Engineer: The target is a GntR family transcriptional regulator from Mageeibacillus indolicus.

Target sequence: MFAIDFRSREPIYMQIKQQIIKLILTGVLKEDEQLPTVRQVSLDLNVNPNTVQKAYQQLDEAGFIYSLTGKGSFIAPLKNKNEVIERKITQELSKGVSQALTYDYTPKKIHEKTDECIDDWKNRNA

Starting nanobody, numbered sequentially: QVKLEESGGGSVQTGGSLRLTCAASGRTDTILSMGWFRQAPGKEREFVSGITWRRGRTGYADSVKGRFTISRDNAKNTVDLQMNSLKPEDTAIYYCAAGTVFFLATRPELYDYWGQGTQVTVSS

All structures and outcomes here are model predictions, untested by experiment.

What does Arg107→Gln do in the binder's CDR3?

Analyst: It is expected to hurt. The mutation removes a positive charge, but neither design can be placed reliably on the target, so contacts offer no explanation. The starting design remains the parent.

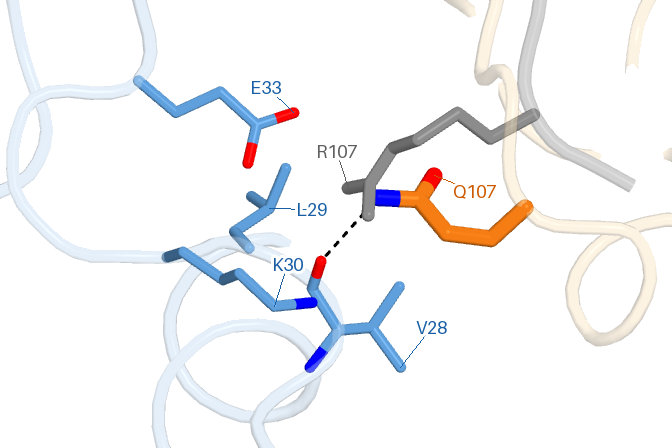
Arg107→Gln near target Val28, Lys30 and Glu33, with the old side chain gray, the new one orange and target residues blue. In every panel, a dashed line is a polar contact in that particular model; some don't hold up in repeat predictions, and the text doesn't count them.

Engineer: And Leu110→Tyr, in the same loop?

Analyst: Computed binding goes down, so leucine stays. The binding geometry is still uncertain, leaving it unclear why a larger, more polar side chain fares worse.

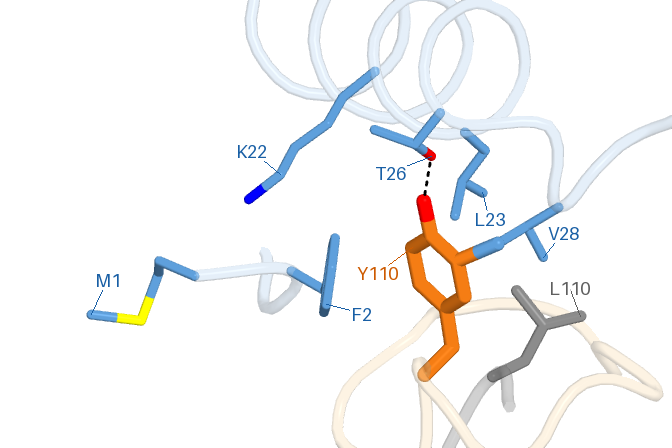
Leu110→Tyr near target Lys22, Leu23, Thr26 and Val28.

Engineer: What about Phe103→Trp, also in CDR3?

Analyst: Predicted affinity increases, and this mutant becomes the parent. A credible binding mode appears, with Trp103 against target Leu23, Pro36 and Asp44. Its larger ring may span that partly hydrophobic surface better.

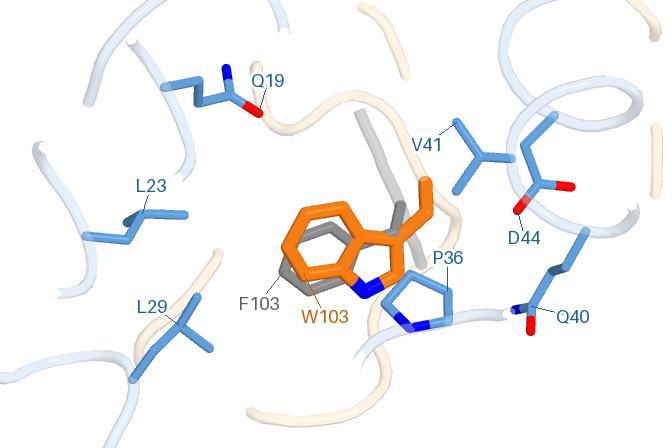
Phe103→Trp near target Leu23, Leu29, Pro36 and Asp44.

Engineer: How does Arg55→Gly in CDR2 fare?

Analyst: It is expected to help and is carried forward. Arginine rests against target Leu43, whereas glycine forms a backbone-to-backbone hydrogen bond with target Asp44. Binder Arg57 also gains packing against that aspartate. Glycine's flexibility may let the loop settle closer.

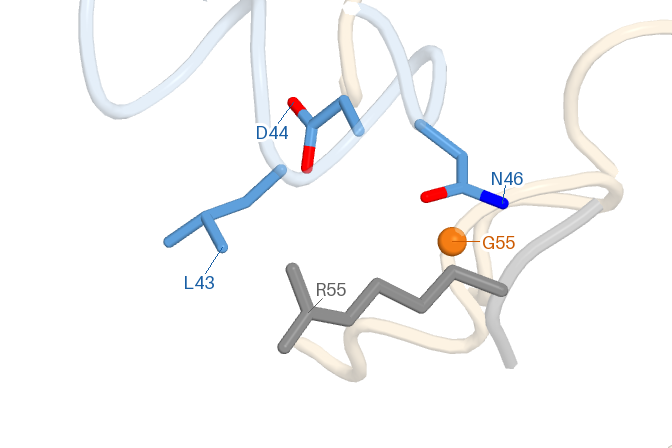
Arg55→Gly near target Leu43, Asp44 and Asn46.

Engineer: Suppose Gly55→Tyr and Arg57→Phe in CDR2 come with Phe102→Glu in CDR3?

Analyst: Computed binding goes down sharply, and the mutant, which has no reliable placement, is dropped. In the parent, Gly55 hydrogen-bonds to target Asp44 and Arg57 forms a salt bridge with it, while Phe102 sits among target Ile4, Ile16, Gln19, Ile20, Val41 and Leu45. A charge in that largely hydrophobic pocket is probably costly, but the mutations cannot be judged separately.

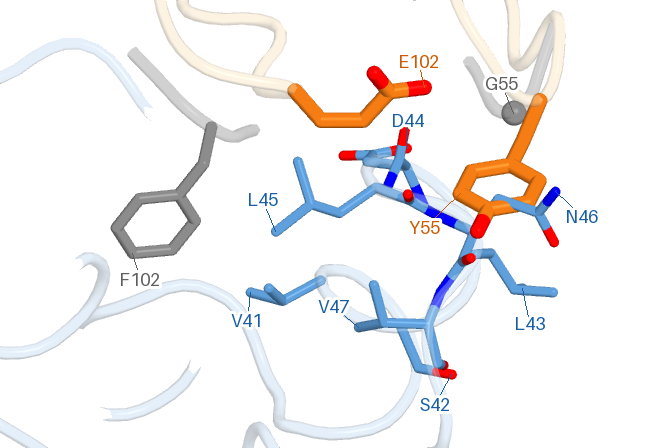
Phe102→Glu and Gly55→Tyr overlaid on the parent's pose, near target Val41, Leu43, Asp44 and Leu45.

Engineer: What happens with Thr52→Arg in CDR2?

Analyst: The mutant is inferior by the score, so threonine stays. Arginine keeps the packing against target Asp44 and adds a salt bridge. However, binder Gly55 loses its hydrogen bond there, Arg57 its packing, and Arg54 its bond to the target's Leu45 backbone. The long side chain seems to displace its neighbours.

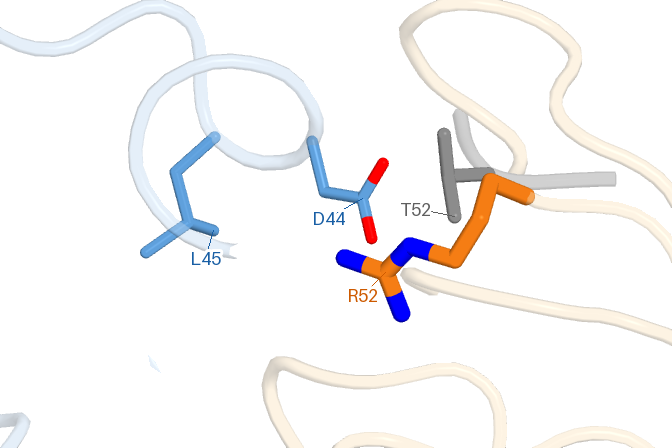
Thr52→Arg near target Asp44 and Leu45.

Engineer: And Thr30→Ile in CDR1?

Analyst: Predicted affinity is essentially unchanged, and the parent stands. Both residues touch target Ala3, so the extra hydrophobic bulk finds no new partner.

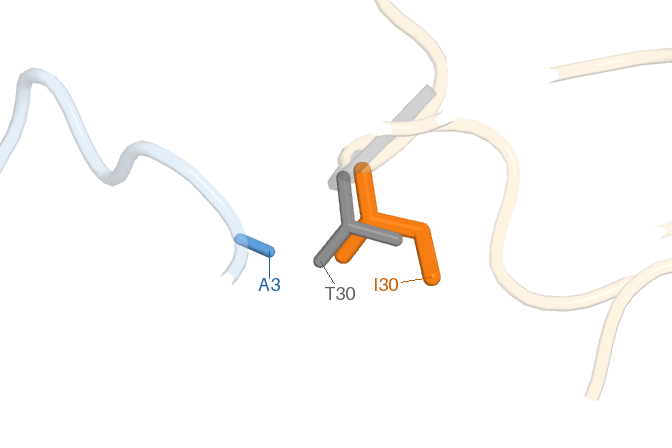
Thr30→Ile beside target Ala3.

Engineer: What does Leu104→Ile do in CDR3?

Analyst: It is expected to hurt and is not kept. Leucine's backbone hydrogen-bonds to target Asp44, while isoleucine makes no consistent contact. Binder Thr100 gains contacts with target Met1 and Phe2, but binder Phe102 loses its backbone bond to target Gln19, and Thr30 leaves target Ala3. The altered side-chain shape may shift the loop.

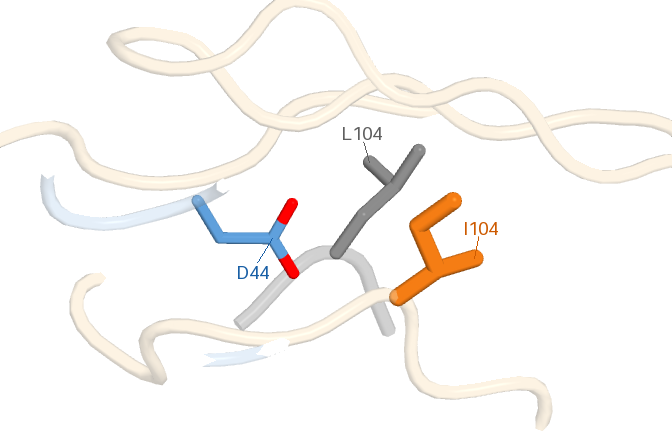
Leu104→Ile beside target Asp44.

Engineer: How about Leu32→Asn, Trp53→Met and Leu110→Phe, one in each CDR?

Analyst: This is expected to be a stronger binder and becomes the parent. Phe110 lies against target Val28 and Leu29, where leucine meets Leu23 and Val28. Asn32 gives up packing against target Ile4 and Leu45 and only grazes Asp44 and Leu45. Neither residue at binder position 53 makes a lasting contact. No single mutation can take the credit.

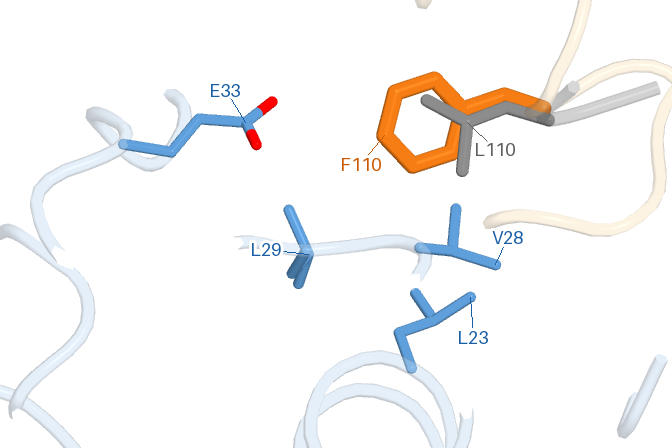
Leu110→Phe near target Leu23, Val28, Leu29 and Glu33.

Engineer: What comes of Leu104→Phe in CDR3?

Analyst: Predicted affinity decreases, and leucine is retained. The backbone bond to target Asp44 survives, but binder Thr52 loses its hydrogen bond to that residue's backbone, and Arg57 no longer rests against target Leu43 and Asp44. The ring may crowd CDR2.

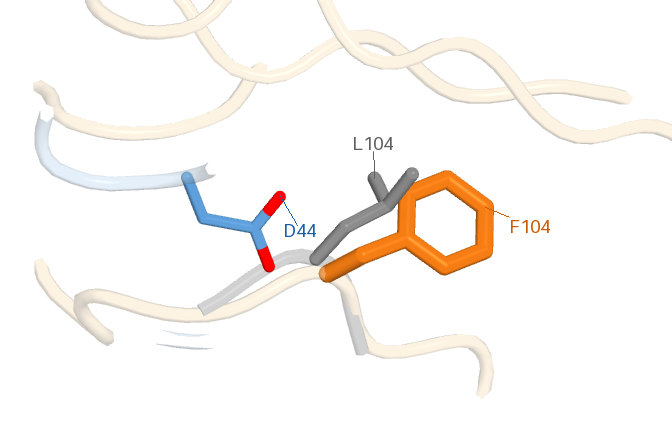
Leu104→Phe beside target Asp44.

Engineer: What if Asn32→Leu reverses just the CDR1 change?

Analyst: Computed binding holds about level, so Asn32 stays. Leucine regains target Ile4 and Leu45, while binder Thr52 loses a hydrogen bond to the target's Asp44 backbone. This suggests the triple mutant's gain owes more to Met53, Phe110 or both.

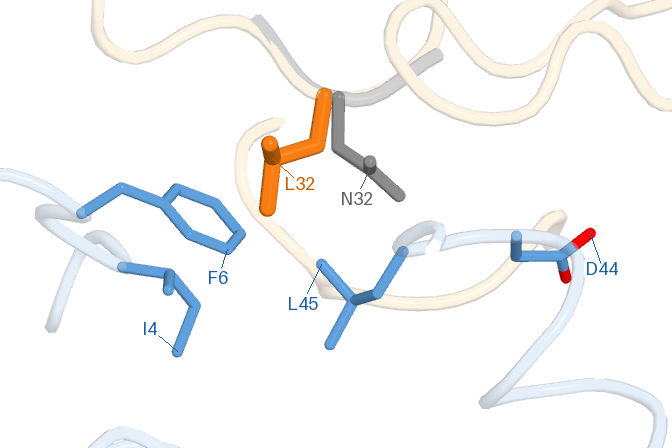
Asn32→Leu near target Ile4, Phe6, Asp44 and Leu45.

Engineer: And a positive charge in CDR3, with Leu104→Lys?

Analyst: That is expected to be a weaker binder, so the parent stands. Lysine keeps the backbone bond to target Asp44 and adds a salt bridge, but binder Arg57 loses its own bridge there, along with its contact with target Gln40. The two positive side chains may compete for one aspartate.

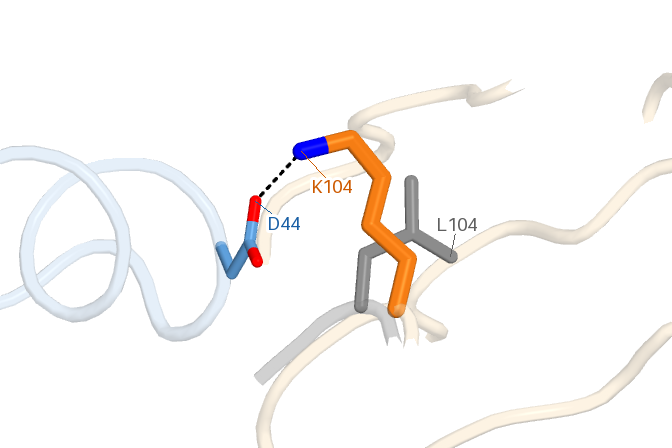
Leu104→Lys beside target Asp44.

Engineer: How do Asn32→Gly, Gly55→Arg and Val101→Ile fare together, across the three loops?

Analyst: Computed binding goes down, and none is kept. Arg55 touches target Asp44 and hydrogen-bonds to Asn46, but lacks glycine's backbone bond. Gly32 has no regular partner, and Ile101 only brushes target Gln19 and Leu23, where valine sits against Met1 and Gln19. Binder Thr52 and Arg57 also lose contacts. A disturbed CDR2 is a plausible cause, though the blame cannot be divided.

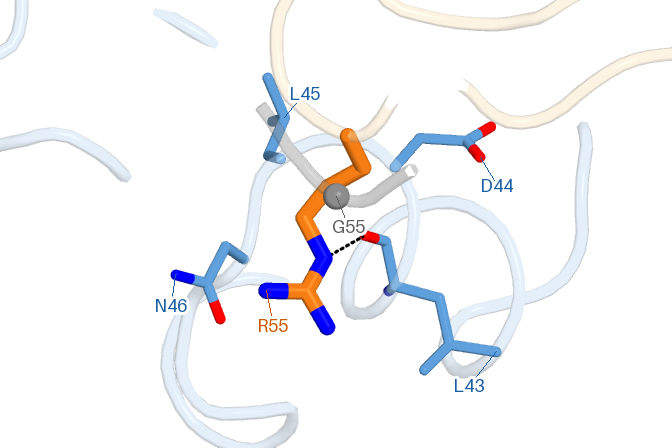
Gly55→Arg near target Leu43, Asp44, Leu45 and Asn46.

Engineer: What about Arg54→Ile in CDR2?

Analyst: The mutant is superior by the score and becomes the parent. Both side chains lie against target Phe6 and Leu45. Arginine's hydrogen bond to the Leu45 backbone disappears, as does binder Thr52's to the target's Asp44 backbone. A compact, uncharged side chain may suit this hydrophobic patch well enough to outweigh those losses.

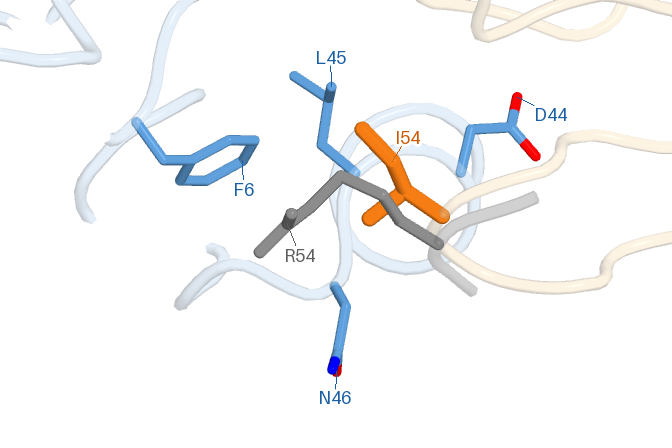
Arg54→Ile near target Phe6, Asp44, Leu45 and Asn46.

Engineer: And Arg57→Lys, in the same loop?

Analyst: Predicted affinity decreases steeply, so arginine stays. Arginine lies along target Gln40, Leu43 and Asp44 and forms a salt bridge with the aspartate. Lysine keeps only the packing against Asp44. Charge alone appears insufficient without arginine's reach and broad, flat tip.

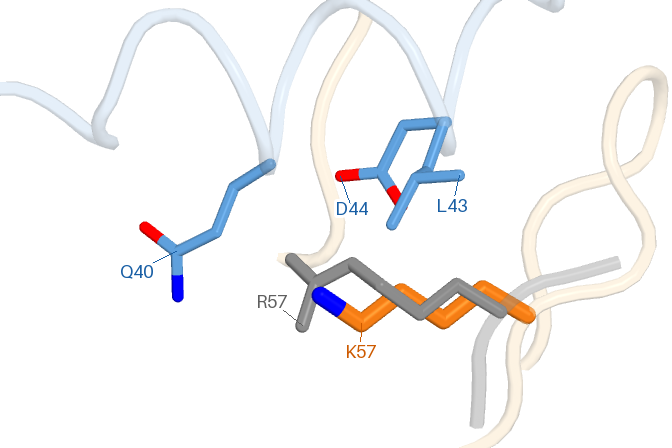
Arg57→Lys near target Gln40, Leu43 and Asp44.

Engineer: What does Leu104→Phe do now that the parent carries Ile54?

Analyst: It is expected to hurt badly and is discarded. The backbone bond to target Asp44 persists, and binder Val101 picks up target Leu23, but binder Arg57 loses its packing against target Gln40, Leu43 and Asp44. Every replacement tried here disturbs other contacts, which suggests that leucine's shape helps hold the loops in place.

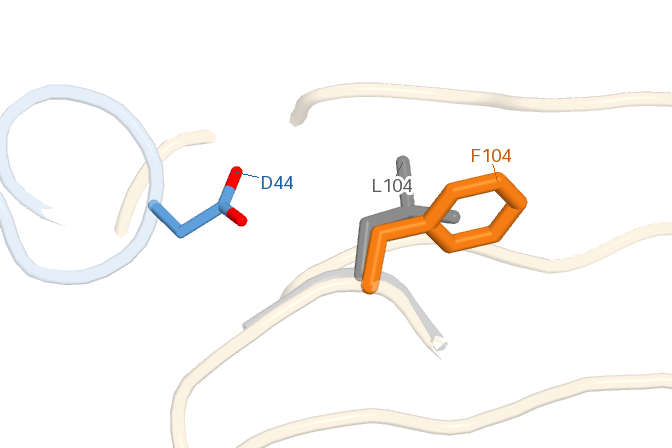
Leu104→Phe beside target Asp44.

Engineer: How about Arg107→Trp in CDR3?

Analyst: Computed binding goes down by a wide margin, and the parent is kept. Arg107 hydrogen-bonds to the backbone of target Val28 and forms a salt bridge with target Glu33, whereas the mutant has no dependable binding mode. Losing that charge pair is a likely cause, consistent with the earlier glutamine result.

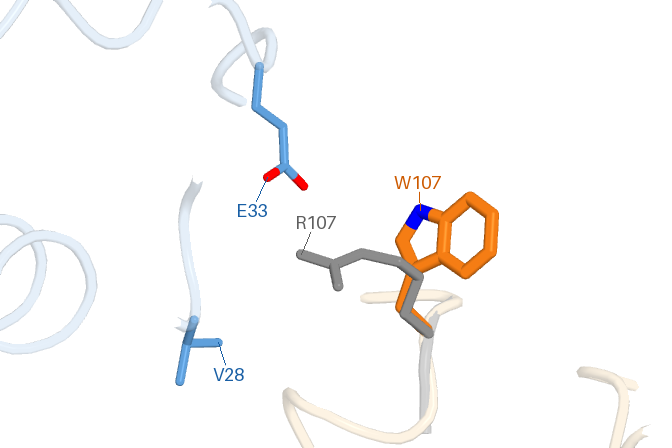
Arg107→Trp near target Val28 and Glu33.

Engineer: Which design comes out best overall?

Analyst: The one carrying Leu32→Asn, Trp53→Met, Arg54→Ile, Arg55→Gly, Phe103→Trp and Leu110→Phe. It is expected to be a much stronger binder than the start, with moderate confidence in its modelled interface.

Final sequence: QVKLEESGGGSVQTGGSLRLTCAASGRTDTINSMGWFRQAPGKEREFVSGITMIGGRTGYADSVKGRFTISRDNAKNTVDLQMNSLKPEDTAIYYCAAGTVFWLATRPEFYDYWGQGTQVTVSS

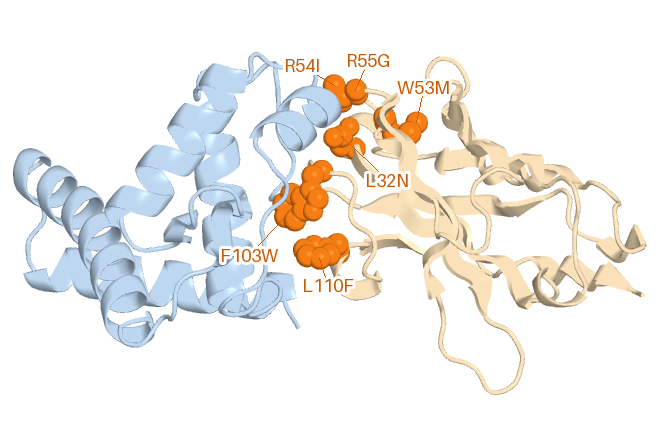
The final complex, with the target pale blue, the binder pale orange and the side chains that differ from the start as orange spheres.

Engineer: What does this target want from a binder?

Analyst: The predictions favor hydrophobic packing flanked by well-placed polar contacts. In CDR3, that means aromatic side chains: Phe102 in the pocket around target Ile16, Ile20 and Val41, Trp103 against target Leu23, Leu29 and Pro36, and Phe110 beside target Val28. In CDR2, hydrophobic Ile54 covers target Phe6 and Leu45.

Target Asp44 is the polar hub, engaged by the binder's small Thr52, the backbones of Gly55 and Leu104, and a salt bridge from Arg57. Binder Arg107 supplies another bridge, to target Glu33. Binder positions 30 and 32 look more tolerant.

The predictions argue against replacing either arginine, changing Leu104, or enlarging positions 52 and 55, and less certainly against a charge at 102. They also disfavor adding salt bridges to target Asp44 at the expense of the contacts already surrounding it.